# Antibody Fv variants against a Streptomyces bL12 domain-containing protein

The target is a large ribosomal subunit protein bL12 C-terminal domain-containing protein from Streptomyces, possibly a single domain of it.

Target (residues unprefixed): MDMALLFLFPLLGLLAWNIESRIERVNRKVSRLERKIDLILDQLGLQEENPELARIADLARTGQKIKAIKAYREFTGEGLAEAKNAVERLATRA

Starting Fv (heavy chain H: and light chain L:, each numbered sequentially): VH: EVQLQQSGTVLARPGTSVKMSCKASGYTFTGHQMHWVKQRPGQGLEWIGSINPKTGYTNYKQKFKGKAKLTAVTSASTAYMEVNSLTNEDSAVYYCTRDGDDVELAYWGQGTLVTVSA VL: DIQMTQTTSSLSASLGDRVTIGCRASQDLRIYVNWYQQKPDGAVRLLIYYSKYLESGVPSRFSGSGSGTHFSLTISNLEQEDIGTYFCHQDWYDEDTFGSGTKLEIK

Here is the predicted structure of the unmutated complex.
Amino acid sequence: MDMALLFLFPLLGLLAWNIESRIERVNRKVSRLERKIDLILDQLGLQEENPELARIADLARTGQKIKAIKAYREFTGEGLAEAKNAVERLATRA
Amino acid sequence: EVQLQQSGTVLARPGTSVKMSCKASGYTFTGHQMHWVKQRPGQGLEWIGSINPKTGYTNYKQKFKGKAKLTAVTSASTAYMEVNSLTNEDSAVYYCTRDGDDVELAYWGQGTLVTVSA
Amino acid sequence: DIQMTQTTSSLSASLGDRVTIGCRASQDLRIYVNWYQQKPDGAVRLLIYYSKYLESGVPSRFSGSGSGTHFSLTISNLEQEDIGTYFCHQDWYDEDTFGSGTKLEIK
Repeated sequence: MDMALLFLFPLLGLLAWNIESRIERVNRKVSRLERKIDLILDQLGLQEENPELARIADLARTGQKIKAIKAYREFTGEGLAEAKNAVERLATRA
Repeated sequence: EVQLQQSGTVLARPGTSVKMSCKASGYTFTGHQMHWVKQRPGQGLEWIGSINPKTGYTNYKQKFKGKAKLTAVTSASTAYMEVNSLTNEDSAVYYCTRDGDDVELAYWGQGTLVTVSA
Repeated sequence: DIQMTQTTSSLSASLGDRVTIGCRASQDLRIYVNWYQQKPDGAVRLLIYYSKYLESGVPSRFSGSGSGTHFSLTISNLEQEDIGTYFCHQDWYDEDTFGSGTKLEIK
């Protein structure tokens, strides 16, 4: 009986470790795929069409910078510095 | 220091037009939007519209479309507003005001008084 | 059209008093309300932006609060130079709008 317990505990530990390792590998692969998709979209210059982002771009292009920054912060939740940079990029890309 | 120097008092007759100026100094004129605000005697403030001096793009409050015309001359660092077809309702102080980092109406000129009378 | 309502058109107070000026909006403005002071000579200056932040050079006895549709400006320890008319303002929506103003007098 003692010898059987000595082998059972290490076996269960290996199984648990194996399952956890598989989950972690899957998570890493998902993260890598997300980054690669972002890089592809950036290289192609493609953006999801979004009415609010289009409105923000129109505000930026027409020189309504303050309204564009406010709308961008509300839409994205980003800080002021990021919103200022994004609005400048939107104003020049059109 | 940002300064907005507005043109002097105008006494005008009904049916004529007036063109007032706002000379900017202390900053890069084309880097900021210019706004105009109306205040009738004893009344509150009313936004008229704005101009982007770099592009010439204008945005007007609906009631002032066709009534006010905003322009800018970048070589003179000066914004202009013309109010046409003057009536007694156009008698007011008119302010120019420049945007800031966080608000549209951050820096104010001293105002131009326009009086319309027969 | 965004309506900004200042129900108190005139307010009389004594030196050293604490006064509060209210402003209500017809729509949710989040935090995007500004406060302006107009002196008796007509000069206008920004006091408060984003509902609560003090503009540079404005005395700390001025403070603002509120979000959504209810906003207030508070002046503590009232001084003679605080005489004037106070306007709330929104620049979140396409056409800027002001409140009707609250004239502050010292008795």

No measurements enter this account; every structure and effect is predicted.

## 1. Arginine in place of H:Asn52

In CDR-H2 of the starting design, the first reference, H:Asn52 grazes Thr62 and Gly63. Arginine here is predicted to reduce affinity. The variant has no reliable pose, so repulsion from nearby Lys65 is only a conjecture.

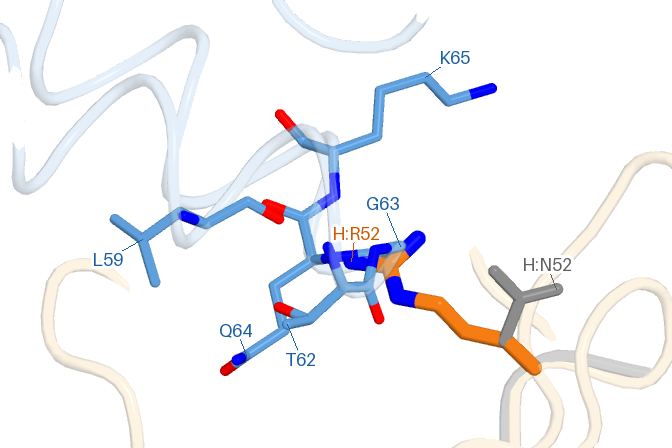
Arginine (orange) in place of H:Asn52 (gray), overlaid on the reference pose near target residues Thr62, Gly63 and Lys65 (blue). These views use one predicted model apiece and draw its polar contacts as dashes; only those that persist from model to model count as bonds in the text.

## 2. Phenylalanine in place of H:Val103

H:Val103, in CDR-H3, lightly touches Ile66. Given phenylalanine, the model expects greatly diminished binding. No convincing pose emerges; the ring may be too bulky.

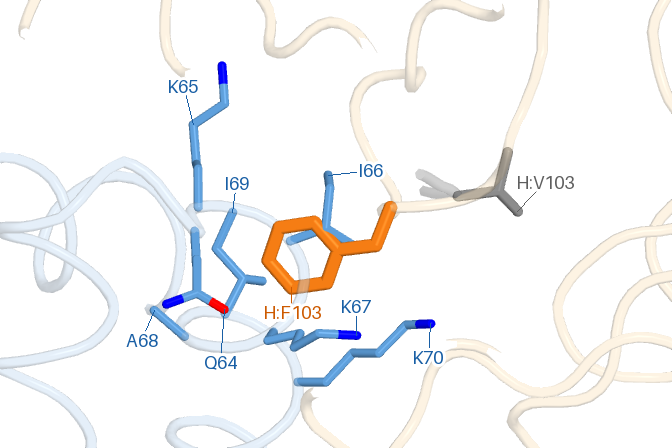
Phenylalanine in place of H:Val103, overlaid on the reference pose near Ile66 and Lys67.

## 3. Leucine in place of H:Asp102

H:Asp102, also in CDR-H3, brushes Ile66, Lys70 and Leu80. The leucine variant is predicted to bind about as well as the reference, and is not kept. Leucine packs against Leu80 and H:Asp101 gains a salt bridge to Lys84, apparently without net benefit.

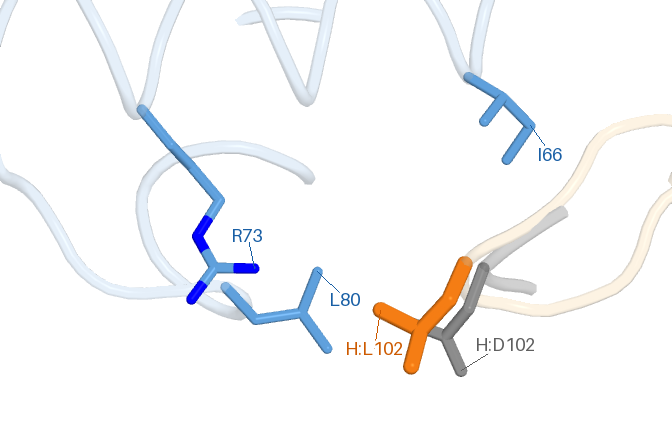
Leucine in place of H:Asp102, with Ile66, Arg73 and Leu80.

## 4. Tryptophan in place of H:Asp99

H:Asp99 of CDR-H3 has marginal contact with Lys65 and Ile66. Tryptophan is predicted to reduce affinity sharply. The pose is uncertain, leaving both crowding and the lost negative charge as possible causes.

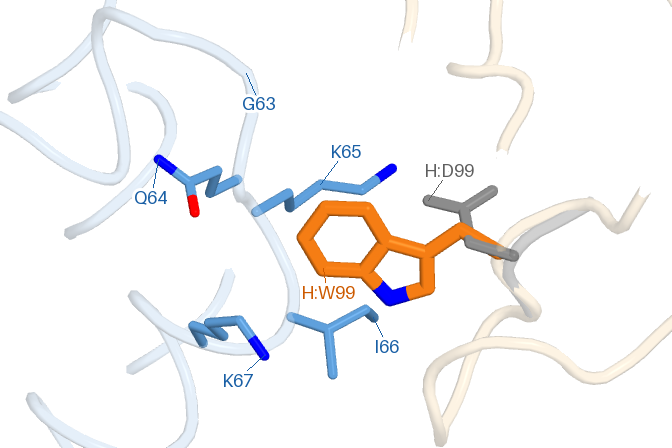
Tryptophan in place of H:Asp99, overlaid on the reference pose near Lys65 and Ile66.

## 5. Lysine in place of H:Asp101

H:Asp101 just reaches Ile66 and Lys84 from CDR-H3. Given lysine, the model expects diminished binding. It settles on no trustworthy pose, though a positive charge beside Lys84 is plausibly unfavorable.

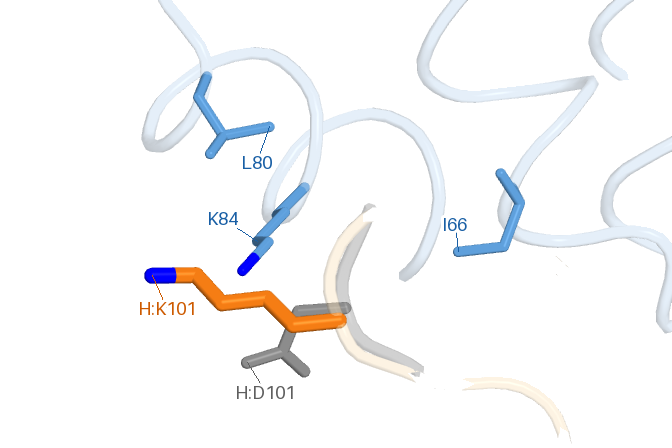
Lysine in place of H:Asp101, overlaid on the reference pose near Ile66, Leu80 and Lys84.

## 6. Tyrosine in place of H:Asn52

This change returns to the asparagine that skims Thr62 and Gly63. The tyrosine variant is predicted to bind better and becomes the reference. Tyrosine packs against both residues. Glycine leaves the target's backbone accessible, which probably suits a flat, neutral ring better than a flexible, charged arginine.

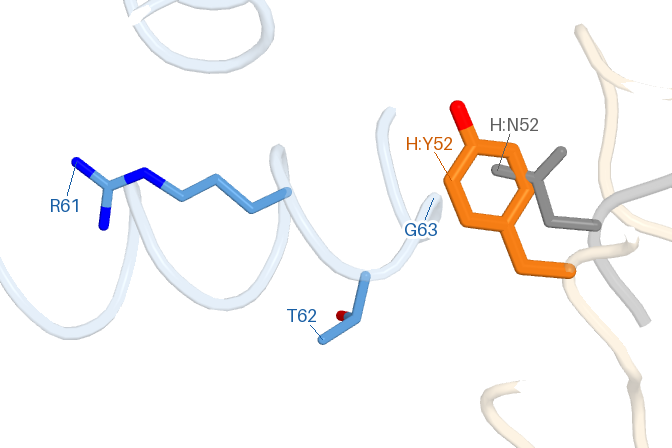
Tyrosine in place of H:Asn52, with Arg61, Thr62 and Gly63.

## 7. Histidine in place of L:Arg30

In CDR-L1, L:Arg30 lies against Glu74 and forms a salt bridge with it. Histidine is predicted to reduce affinity. The packing survives but the salt bridge does not, suggesting that a shorter, mostly neutral side chain serves this glutamate poorly.

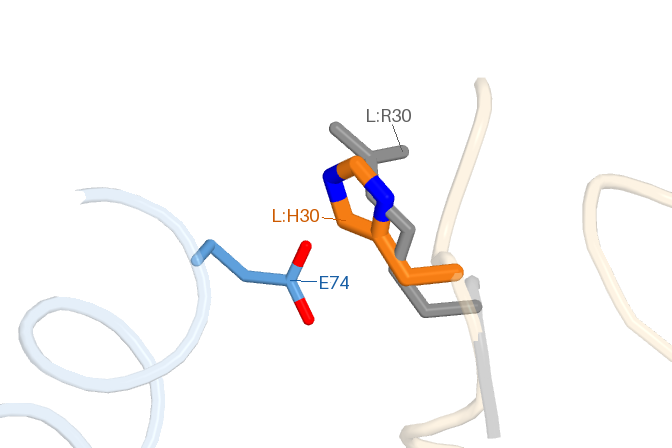
Histidine in place of L:Arg30, with Glu74.

## 8. Tyrosine in place of H:Asp102

In the current reference, H:Asp102 forms a salt bridge with Lys84. Given tyrosine, the model expects improved binding, and this variant becomes the reference.

Tyrosine packs against Leu80 and Lys84. Elsewhere, H:Asp101 now rests on Lys84, L:Tyr53 rests on Leu80, and L:Tyr32 hydrogen-bonds to Arg73. The ring probably covers more nonpolar surface than aspartate or leucine can, including the lysine's hydrocarbon stem, which may outweigh the lost salt bridge.

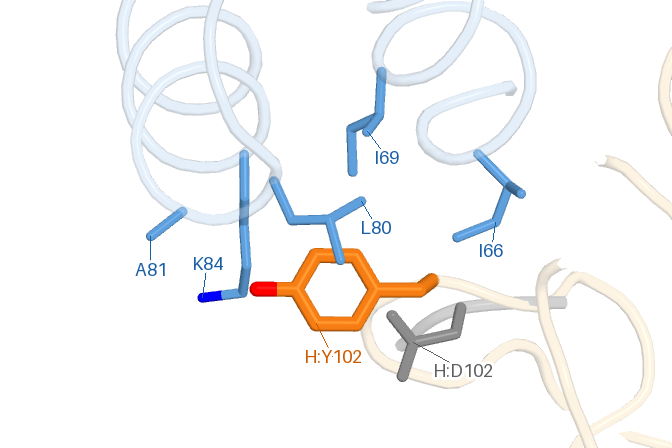
Tyrosine in place of H:Asp102, with Ile66, Ile69, Leu80, Ala81 and Lys84.

## 9. Valine in place of L:Tyr50

L:Tyr50, in CDR-L2, packs against Lys70 and Leu80. The valine variant is predicted to bind better and takes over as the reference. Valine keeps only the Leu80 contact, and L:Asp91 loses a backbone hydrogen bond to Lys70, but H:Tyr102 now reaches Ala81. The smaller side chain may let that ring seat more fully.

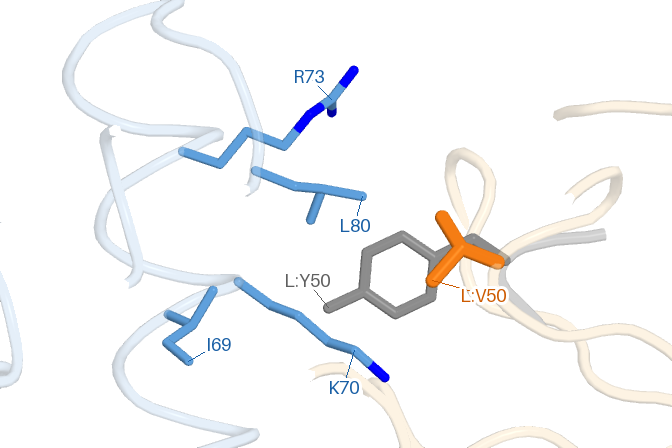
Valine in place of L:Tyr50, with Ile69, Lys70, Arg73 and Leu80.

## 10. Asparagine in place of H:Tyr102

H:Tyr102 spans Leu80, Ala81 and Lys84. Asparagine is predicted to reduce affinity greatly. It retains only Leu80, from which L:Val50 and L:Tyr53 withdraw, and the bond from L:Tyr32 to Arg73 disappears. H:Glu104 gains packing on Lys67, but a small polar residue seems unable to hold the Leu80 patch together.

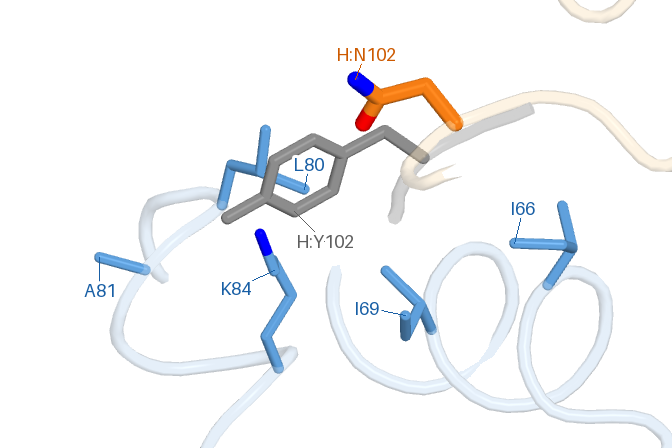
Asparagine in place of H:Tyr102, with Leu80, Ala81 and Lys84.

## 11. Serine in place of L:Asp94

L:Asp94, in CDR-L3, makes glancing contact with Lys67. Given serine, the model expects essentially unaltered binding, so the reference stands. Serine touches Lys67 just as lightly, while H:Glu104 packs against it. The charge may be dispensable because H:Glu104 and L:Asp96 already pair with this lysine.

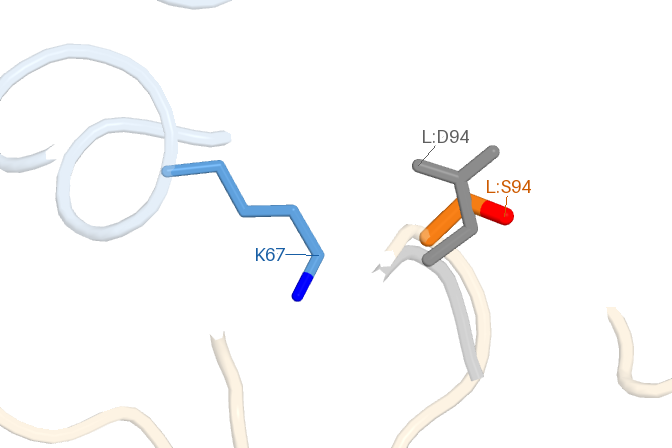
Serine in place of L:Asp94, with Lys67.

## 12. Phenylalanine in place of L:Tyr93

L:Tyr93 of CDR-L3 makes a backbone hydrogen bond to Lys67. The phenylalanine variant is predicted to bind about equally well, and is not adopted. The bond persists, suggesting that the hydroxyl is unnecessary. L:Asp91 regains its backbone bond to Lys70, while H:Tyr102 leaves Ala81 and L:Tyr53 leaves Leu80.

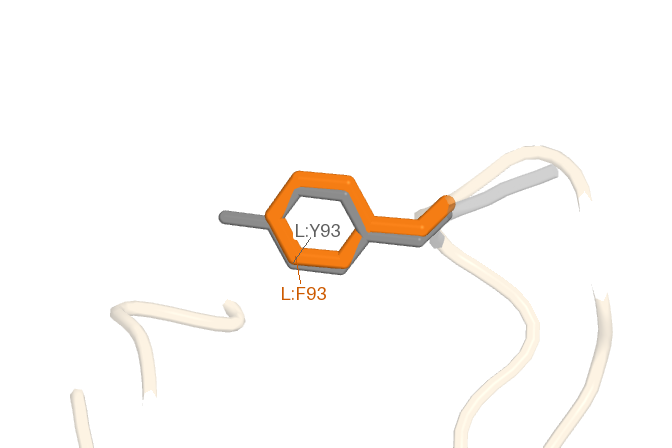
Phenylalanine in place of L:Tyr93, with no target residue near enough to draw.

## 13. Leucine in place of H:Tyr102

This change again replaces the ring covering Leu80, Ala81 and Lys84. Leucine is predicted to reduce affinity substantially.

It packs against Arg73 and Leu80 and makes a backbone hydrogen bond to Lys70, but misses Ala81 and Lys84. H:Asp101 trades packing on Lys84 for a salt bridge, and H:Asp99 and H:Glu104 gain packing, whereas H:Tyr52 leaves Thr62 and L:Tyr32 loses its bond to Arg73. Hydrophobicity alone seems insufficient without the ring's reach.

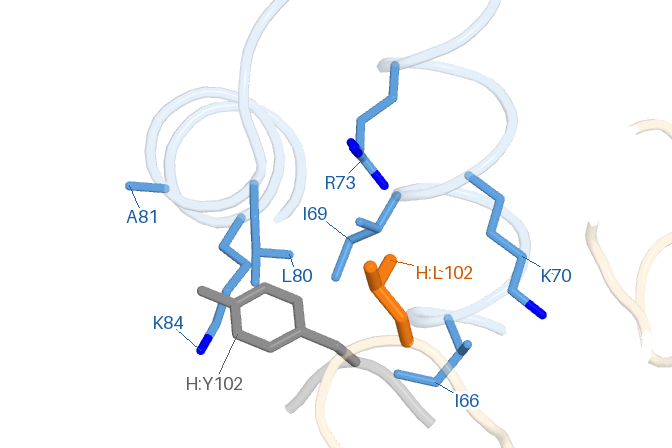
Leucine in place of H:Tyr102, with Lys70, Arg73, Leu80, Ala81 and Lys84.

## 14. Threonine in place of L:Tyr53

L:Tyr53, in CDR-L2, rests on Leu80. Given threonine, the model expects much the same binding, and the reference is retained. Threonine makes no lasting target contact, but H:Tyr102 adds packing on Ile69 and a backbone hydrogen bond to Lys70, which may compensate.

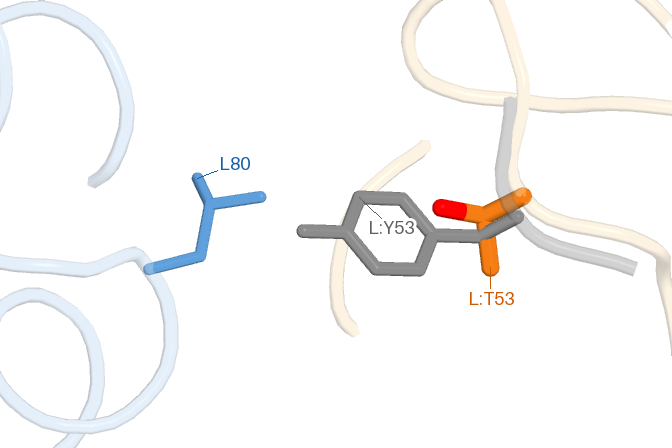
Threonine in place of L:Tyr53, with Leu80.

## 15. Serine in place of L:Tyr93

This change removes the whole ring of L:Tyr93, the residue with a backbone hydrogen bond to Lys67. The variant is predicted to bind about as well as the reference, which stays. The bond again survives, implying that the main chain is what matters. H:Glu104 gains packing on Lys67, and H:Tyr102 loses Ala81.

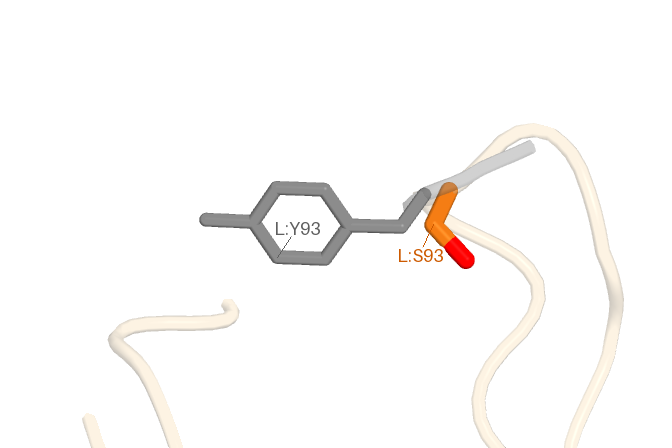
Serine in place of L:Tyr93, with no target residue near enough to draw.

## 16. Isoleucine in place of L:Tyr53

Here an aliphatic side chain replaces the ring resting on Leu80. Isoleucine is predicted to roughly preserve affinity, and is not carried forward. It only brushes Leu80, while H:Tyr102 gains packing on Ile69 and H:Glu104 on Lys67. As with threonine, the original contact appears expendable.

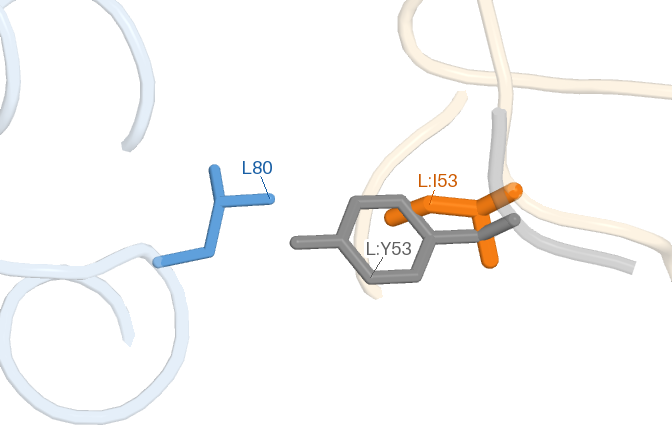
Isoleucine in place of L:Tyr53, with Leu80.

## The final design and the target's preferences

The best design is variant 9, which carries H:Tyr52, H:Tyr102 and L:Val50. It is predicted to bind far better than the starting Fv, with moderate confidence in the modelled interface.

Final Fv: VH: EVQLQQSGTVLARPGTSVKMSCKASGYTFTGHQMHWVKQRPGQGLEWIGSIYPKTGYTNYKQKFKGKAKLTAVTSASTAYMEVNSLTNEDSAVYYCTRDGDYVELAYWGQGTLVTVSA VL: DIQMTQTTSSLSASLGDRVTIGCRASQDLRIYVNWYQQKPDGAVRLLIYVSKYLESGVPSRFSGSGSGTHFSLTISNLEQEDIGTYFCHQDWYDEDTFGSGTKLEIK

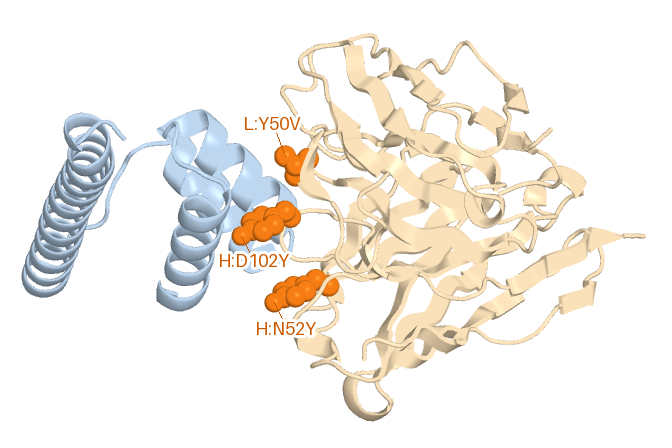
The final complex, with the target pale blue, the binder pale orange and the side chains that differ from the start as orange spheres.

The predictions favor nonpolar packing at both ends of a largely helical, lysine-rich site. Tyrosine at H:102 covers Leu80, Ala81 and Lys84, with the compact L:Val50 also meeting Leu80. Tyrosine at H:52 lies over Thr62 and the loop residue Gly63.

They also favor complementary charge, most directly arginine at L:30 opposite Glu74. In the model, H:Glu104 and L:Asp96 pair with Lys67, L:Asp91 pairs with Lys70, and L:Tyr32 and L:Trp92 pack against Lys70 and Glu74. H:Gln33, H:Tyr57 and H:Asn59 engage the stretch from Thr62 to Gln64. These supporting positions were not varied, so their importance is inferred from contacts alone.

L:53, L:93 and L:94 appear to tolerate the changes tried. The predictions disfavor positive charge at H:52 or H:101, bulky aromatics at H:99 or H:103, histidine at L:30, and a smaller side chain in place of H:Tyr102.